A glutamate on a helix stands out at this site on the halobacterial output domain-containing protein from Natrinema, next to a stretch of exposed backbone. The binder is a nanobody. The structures and all effects on binding come from prediction, so they are presumably sensible guesses rather than measurements.

The target sequence is MTDFQNHDVDGADGGTPFVTERKSSETTVQAILRGITTVTGVDETELDPLYDAVAVEALTALVEHGDRPIRVTFGYEGHTVVVDGDGSIRIVDDPPRNPPAGSD

The starting nanobody is EVQLVESGGGVVQPGGSLRLSCVASRILVRSESMAWYRQTPGNQRDWLATISRNDNINYADSVKGRFTVSRDNAKNTVYLQMNSLRPEDTALYYCRDQRKGYWGQGTLVTVSS

This is the structural model for those sequences.
């Protein structure tokens, strides 16, 4: 069935995330910004500063330590960003705000 | 409440053109980065084009040269002009406010001979 708003397309309820991994040539911050620019088409220079969304030094220290499975989740640029200690980054669109009316 | 309403979808033959509109209420398109996405059944929404609040414009490679995004601030509307349409452009098309995450309900474009 293709009544998409509810379902979306199936849905804006979390859909399939965009997944990438931090490259060895990148910092964690660079990888997050690359992911966001890829899914939004907004130039990096026009994004809100990442440090307004998350304590960047703490994030970096936690996920780059490597001793334990760590997952940090935060909101940024209308998306939920999930960063794992293994270098994986997932970017999930936030659920729609005020979708066409409780169409869901 | 904020609403984005897409229109202009329809059935068109390969090689044809359509212009989609996204009319916004309770936000100002001139103050936002606005984008177009599309989705086929069973797939995630794919980003197509963005016009930023600073008038920077970016396109996905798959549509560059065929699609043009623009906006009319007086009408609070964002447009997607689609030329040289192909069967693989068949999808639901959505506009989105990139910072706030608001979506429209979508407008269906079908390209078939």

Numbering runs sequentially along each chain, not by an antibody scheme. That glutamate is target Glu46. Every mutation is in the binder, and each design is compared with the reference, the best so far, initially the starting nanobody.

What happens with E32Y and N56K together? Glu32 in CDR1 has no steady contact, while Asn56 in CDR2 hydrogen-bonds to target Glu46. Predicted affinity decreases sharply. No reliable pose emerges, and neither mutation can be blamed alone.

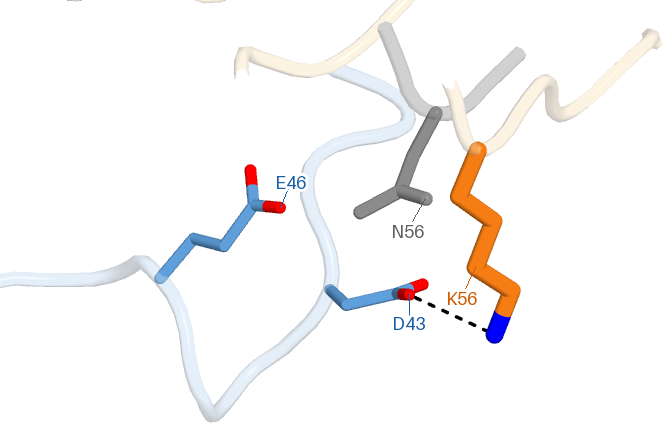
N56K near target Asp43 and Glu46, with the old side chain gray, the new one orange and target residues blue. In every panel, a dashed line is a polar contact in that particular model; the text goes by what most predictions agree on, which may be fewer bonds.

Does R99K matter, given that it keeps the charge? Arg99 in CDR3 forms a salt bridge with target Asp48. Predicted binding is stronger, and this becomes the reference. The pose shifts, and lysine pairs with both Asp48 and Glu77, suggesting that its compact charged tip suits this acidic patch.

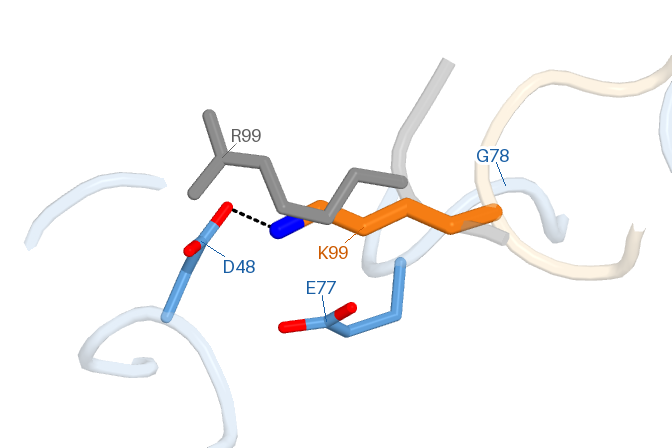
R99K with target Asp48, Glu77 and Gly78.

What about N58L? In this pose, Asn58 in CDR2 hydrogen-bonds to the backbone of target Thr37 and Thr38. The predicted effect is strongly negative. The binder cannot be placed confidently, perhaps because leucine, though similar in size, offers no side-chain hydrogen bonds.

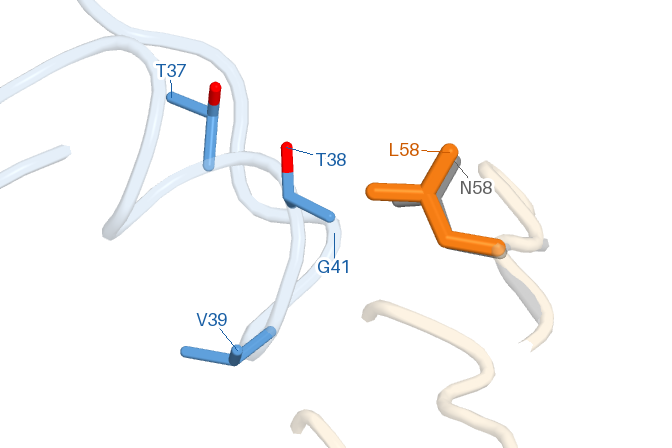
N58L laid onto the earlier pose, with target Thr37, Thr38, Val39 and Gly41.

How do N56T and G101Q fare? Asn56 now bonds to target Gly41 and Asp43, while Gly101 in CDR3 grazes target Pro96 and Arg97. Predicted affinity is essentially unchanged, so the reference stays. In a shifted pose, Thr56 loses steady contact and Gln101 rests on target Gly78, so loss and gain may cancel.

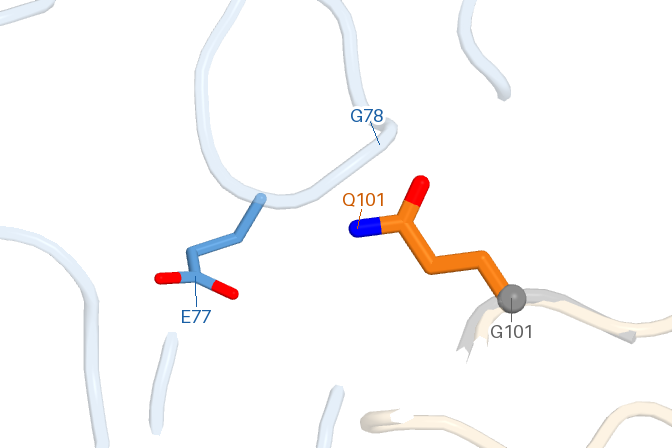
G101Q near target Glu77 and Gly78, with the old binder laid onto the new pose.

What follows from S31Y with Q98V? Ser31 in CDR1 has no steady partner; Gln98 in CDR3 bonds to the backbone of target Val39 and lies against Thr40 and His79. This design is superior by the score and becomes the reference. Val98 sits on Thr40, and the pose shifts, bringing framework Trp47 against target Thr40 and Gly41. Tyr31 makes no steady contact, so valine is the likelier cause, though it is not isolated.

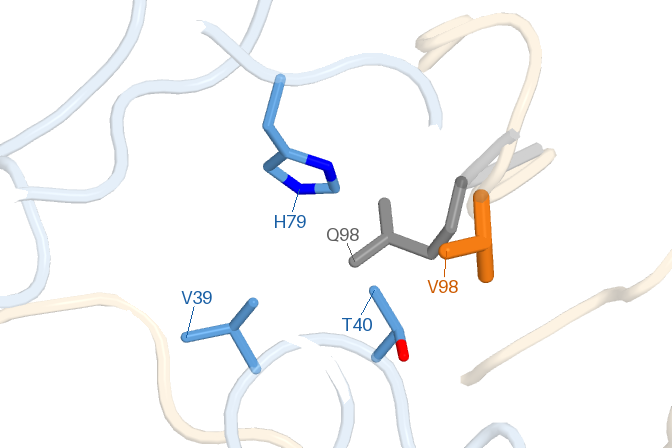
Q98V with target Val39, Thr40 and His79.

Now, what of S33V with V98R? Ser33 in CDR1 brushes target Val42, and Val98 rests on Thr40. Predicted binding is much weaker. There is no dependable pose; arginine may fit poorly against Thr40, but either mutation could be responsible.

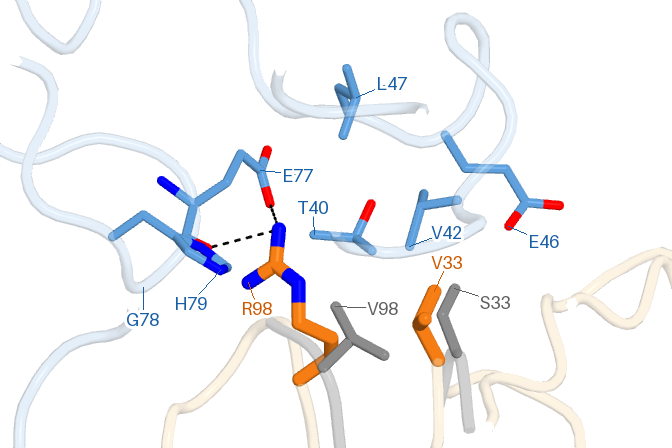
V98R and S33V near target Thr40, Val42, Glu46 and His79.

And V98T alone? It swaps a methyl for a hydroxyl in the valine touching target Thr40. The predicted effect is large and negative. Again the pose is uncertain. Since the shape hardly changes, this snug spot probably favors a nonpolar surface.

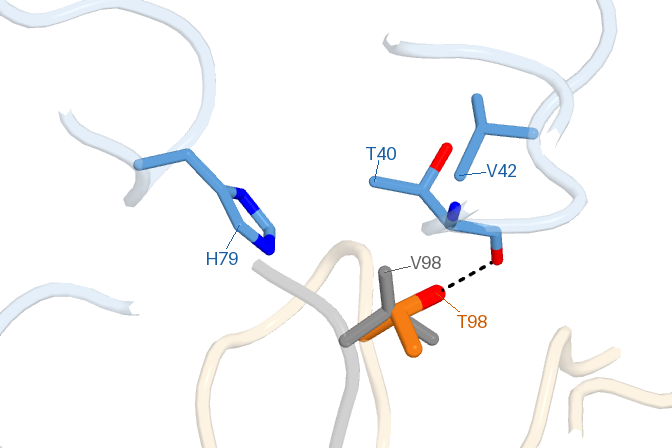
V98T with target Thr40, Val42 and His79.

What does S33I do? Ser33 only skims target Val42. Predicted affinity decreases. Isoleucine presses on Val42 and Glu46, but the pose shifts, and binder Ser52, Asn54 and Asn56 lose their hydrogen bonds to Glu46. The added packing apparently costs more than it returns.

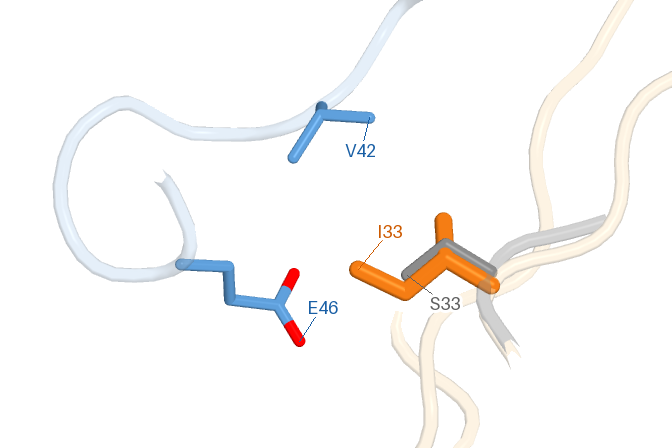
S33I with target Val42 and Glu46.

How does an aromatic ring fare in N58F? Asn58 currently bonds to target Asp43 and the backbone of Gly41. The design is far inferior by the score. As with leucine, no convincing pose appears, which again suggests a need for polar bonding here.

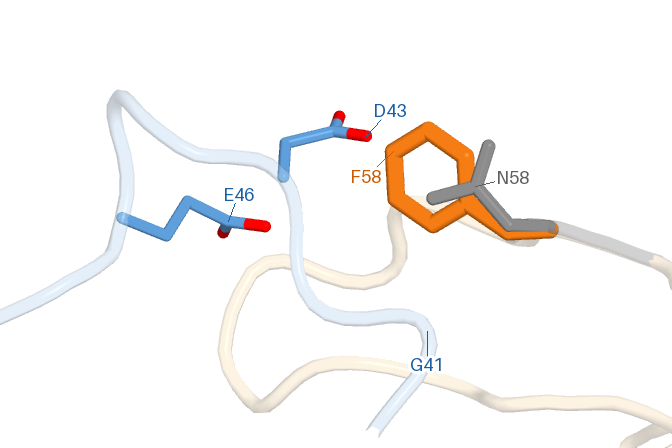
N58F laid onto the earlier pose, with target Gly41, Asp43 and Glu46.

What do two lysines, N56K and V98K, bring to an acidic target? Asn56 bonds to target Glu46, and Val98 touches Thr40. Predicted affinity falls steeply. With no trustworthy pose the cause is unresolved, but opposite charge alone is evidently not enough.

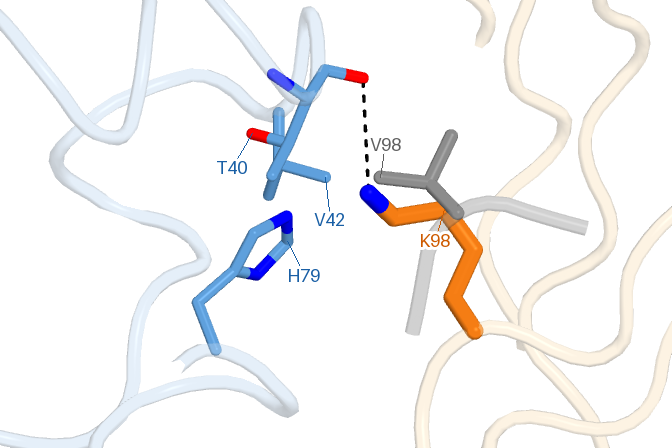
V98K with target Thr40, Val42 and His79.

Where do N58Y and Y102F lead? Asn58 bonds to target Gly41 and Asp43, and Tyr102 in CDR3 leans on target Arg97. Predicted binding is far weaker. Phe102 keeps its contact, while Tyr58 trades asparagine's bonds for one to Glu46, which binder Asn54 releases as the pose shifts. That disruption seems the likelier cause.

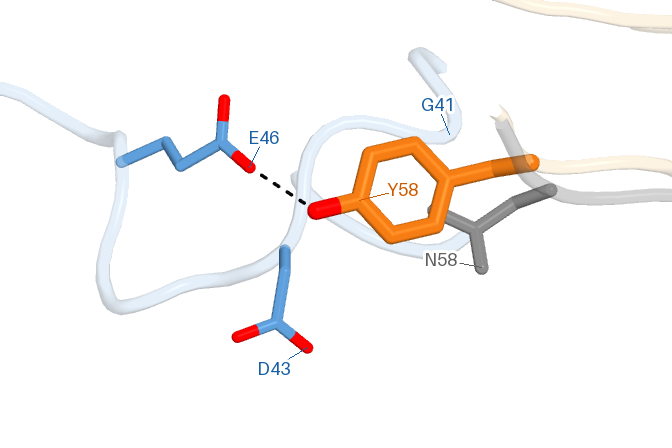
N58Y with target Gly41, Asp43 and Glu46.

What comes of S33N with G101V? Ser33 and Gly101 only lightly touch target Val42 and Pro96, respectively. The predicted effect is positive, and both mutations enter the reference. Asn33 settles on Val42 in a shifted pose. Val101 nestles against target Gly78, Asp94 and Pro96, and its backbone bonds to that of Arg97. Both plausibly fill loose space, though their shares are unknown.

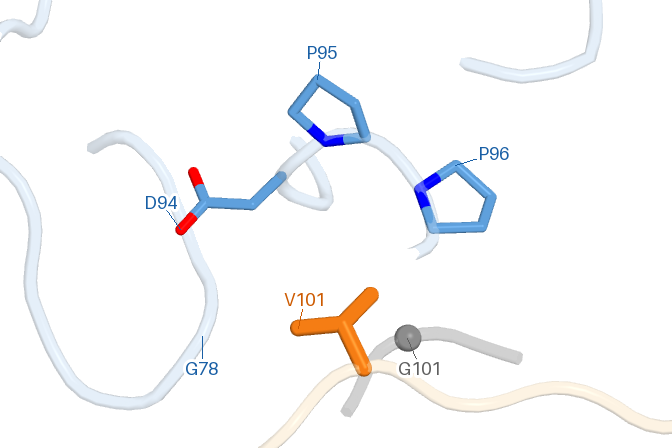
G101V with target Gly78, Asp94, Pro95 and Pro96.

How does a salt bridge compare with a hydrogen bond in S52K? Ser52 in CDR2 bonds to target Glu46. Predicted affinity decreases greatly. Lysine does pair with Asp43 and Glu46, but binder Asn56 loses its hold on Glu46, so the long side chain probably crowds the existing network.

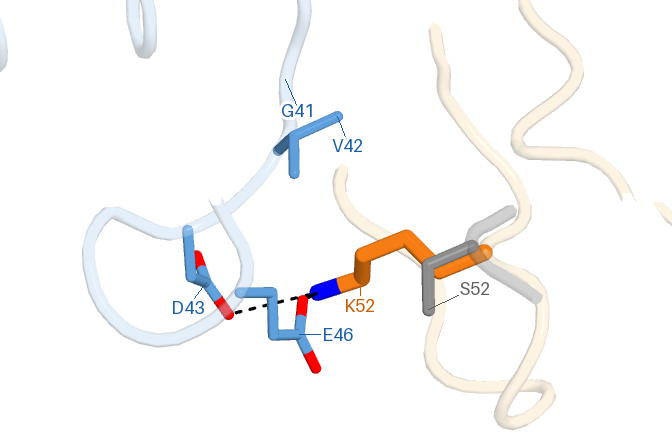
S52K with target Gly41, Val42, Asp43 and Glu46.

What if one side chain grows and another shrinks, with N33Y and V98A? Asn33 contacts target Val42, and Val98 contacts Thr40. By the score, the design is much inferior. Tyr33 bonds to Glu46 while binder Ser52 and Asn56 let go of it, and Ala98 scarcely reaches Thr40. Either could be costly.

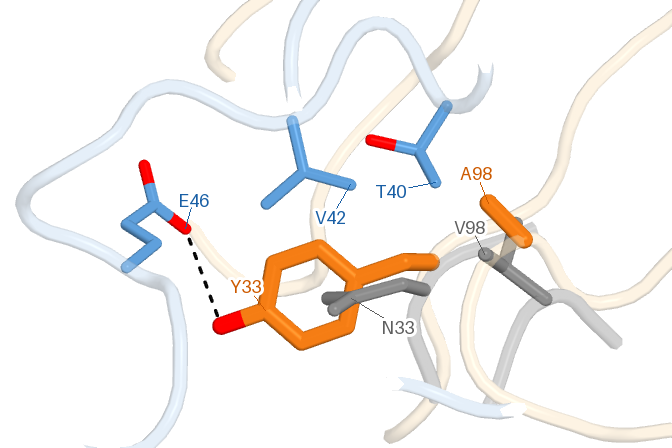
V98A and N33Y with target Thr40, Val42 and Glu46.

How about T50Q with K99R? Thr50 in CDR2 bonds to the backbone of target Thr40, and Lys99 contacts Asp48 and Glu77. A strongly negative effect is predicted. Arg99 keeps those contacts, whereas Gln50 lies on Gly41 and Val42 without the backbone bond. That loss may matter, although arginine was also less favored earlier.

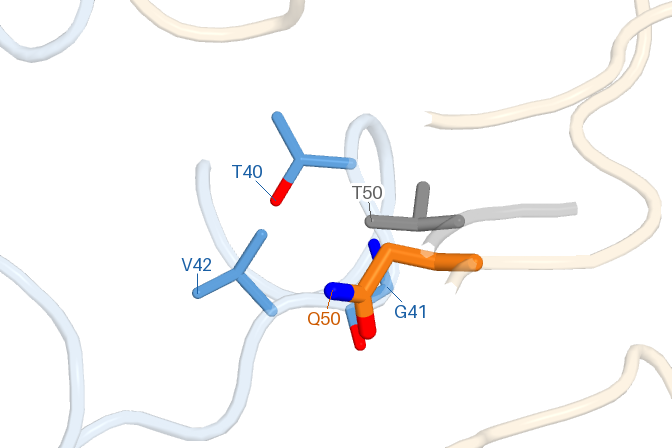
T50Q with target Thr40, Gly41 and Val42.

What do A35V and K100R change? Ala35 in CDR1 grazes target Thr40, and the backbone of Lys100 in CDR3 bonds to target Arg97. Predicted binding weakens greatly. Val35 still only grazes Thr40, and Arg100 loses the bond. The contacts hardly explain so large a drop.

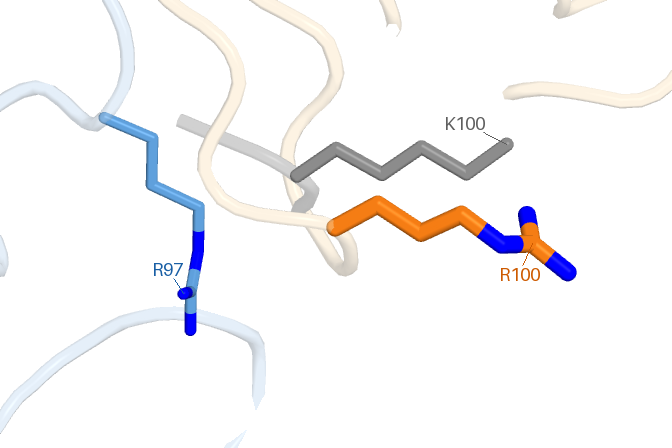
K100R with target Arg97.

What happens when S52N joins N58K? Ser52 bonds to target Glu46, and Asn58 to Gly41 and Asp43. The design is inferior by the score. Asn52 bonds to the target backbone and Lys58 forms a salt bridge with Asp43, yet binder Asn56 leaves Glu46. The new contacts seem not to replace the old arrangement.

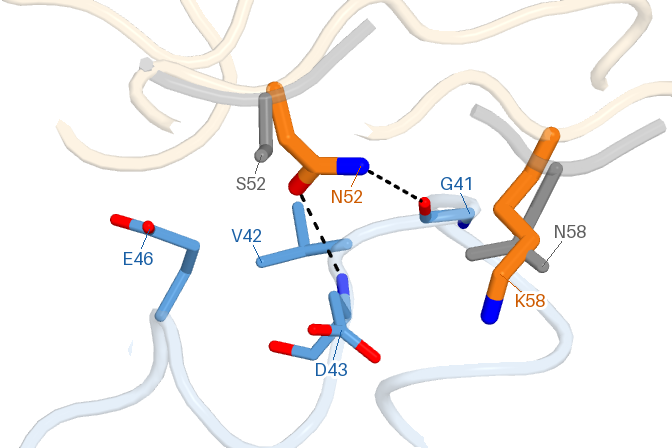
S52N and N58K with target Gly41, Val42, Asp43 and Glu46.

And S52D with Y102T? Ser52 bonds to target Glu46, while Tyr102 lies along target Arg97 and Asn98. Predicted affinity drops heavily. The pose shifts, Asp52 sits close to the like charges of Asp43 and Glu46, and Thr102 has no steady contact. Repulsion and lost packing probably both contribute.

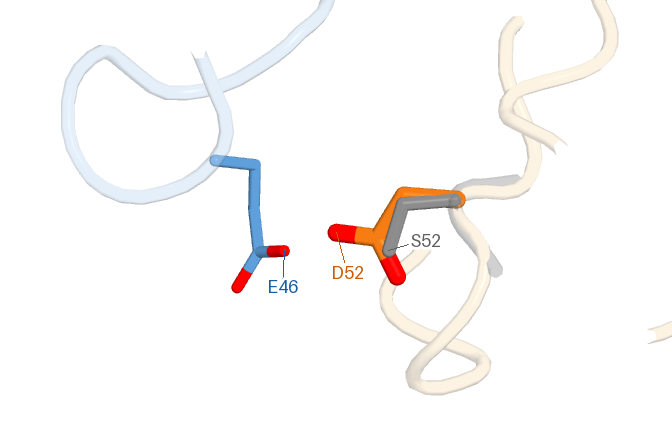
S52D with target Glu46.

What does V101N do? Val101 fits against target Gly78, Asp94 and Pro96. Predicted binding is weaker. Asparagine keeps the backbone bond to Arg97 and adds bonds to the backbone of Asp94 and Pro95, but gives up valine's packing, which appears to be worth more.

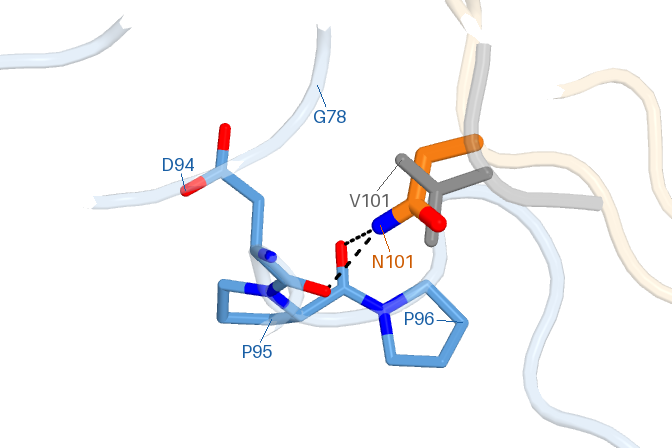
V101N with target Gly78, Asp94, Pro95 and Pro96.

The best design overall carries S31Y, S33N, Q98V, R99K and G101V. Its predicted binding is far stronger than that of the start, and its interface is modelled with confidence.

Its sequence is EVQLVESGGGVVQPGGSLRLSCVASRILVRYENMAWYRQTPGNQRDWLATISRNDNINYADSVKGRFTVSRDNAKNTVYLQMNSLRPEDTALYYCRDVKKVYWGQGTLVTVSS

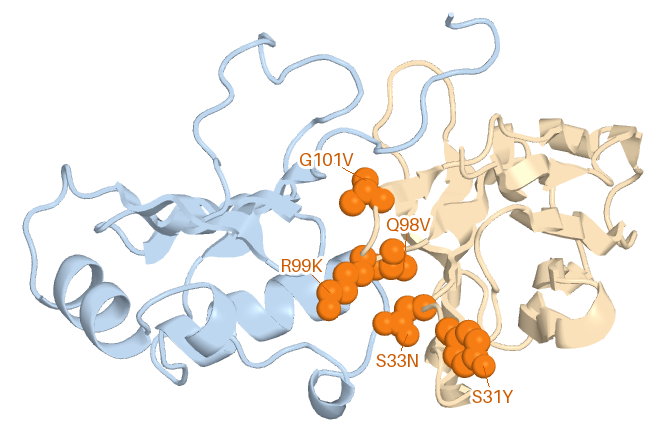
The whole final complex, with the target pale blue, the binder pale orange and side chains that differ from the start as orange spheres.

So what does this target want? Around its Asp43 and Glu46, the predictions favor short, neutral hydrogen-bonding side chains: binder Ser52, Asn54, Asn56 and Asn58. The target backbone from Val39 to Gly41 is held by binder Tyr37, Trp47 and Thr50, with a modest Asn33 beside target Val42. In CDR3, the predictions favor valine at 98 against target Thr40, lysine at 99 by Asp48 and Glu77, and valine at 101 against Gly78 and Pro96. The binder's Arg96 pairs with target Asp93, and its Tyr102 and Trp103 lie along the target loop from Pro96 to Asn98.

The predictions disfavor hydrophobic residues at 58, bulk at 33, charge at 52 and polar replacements for either valine. Above all, they disfavor new contacts that come at the expense of the hydrogen bonds around target Glu46.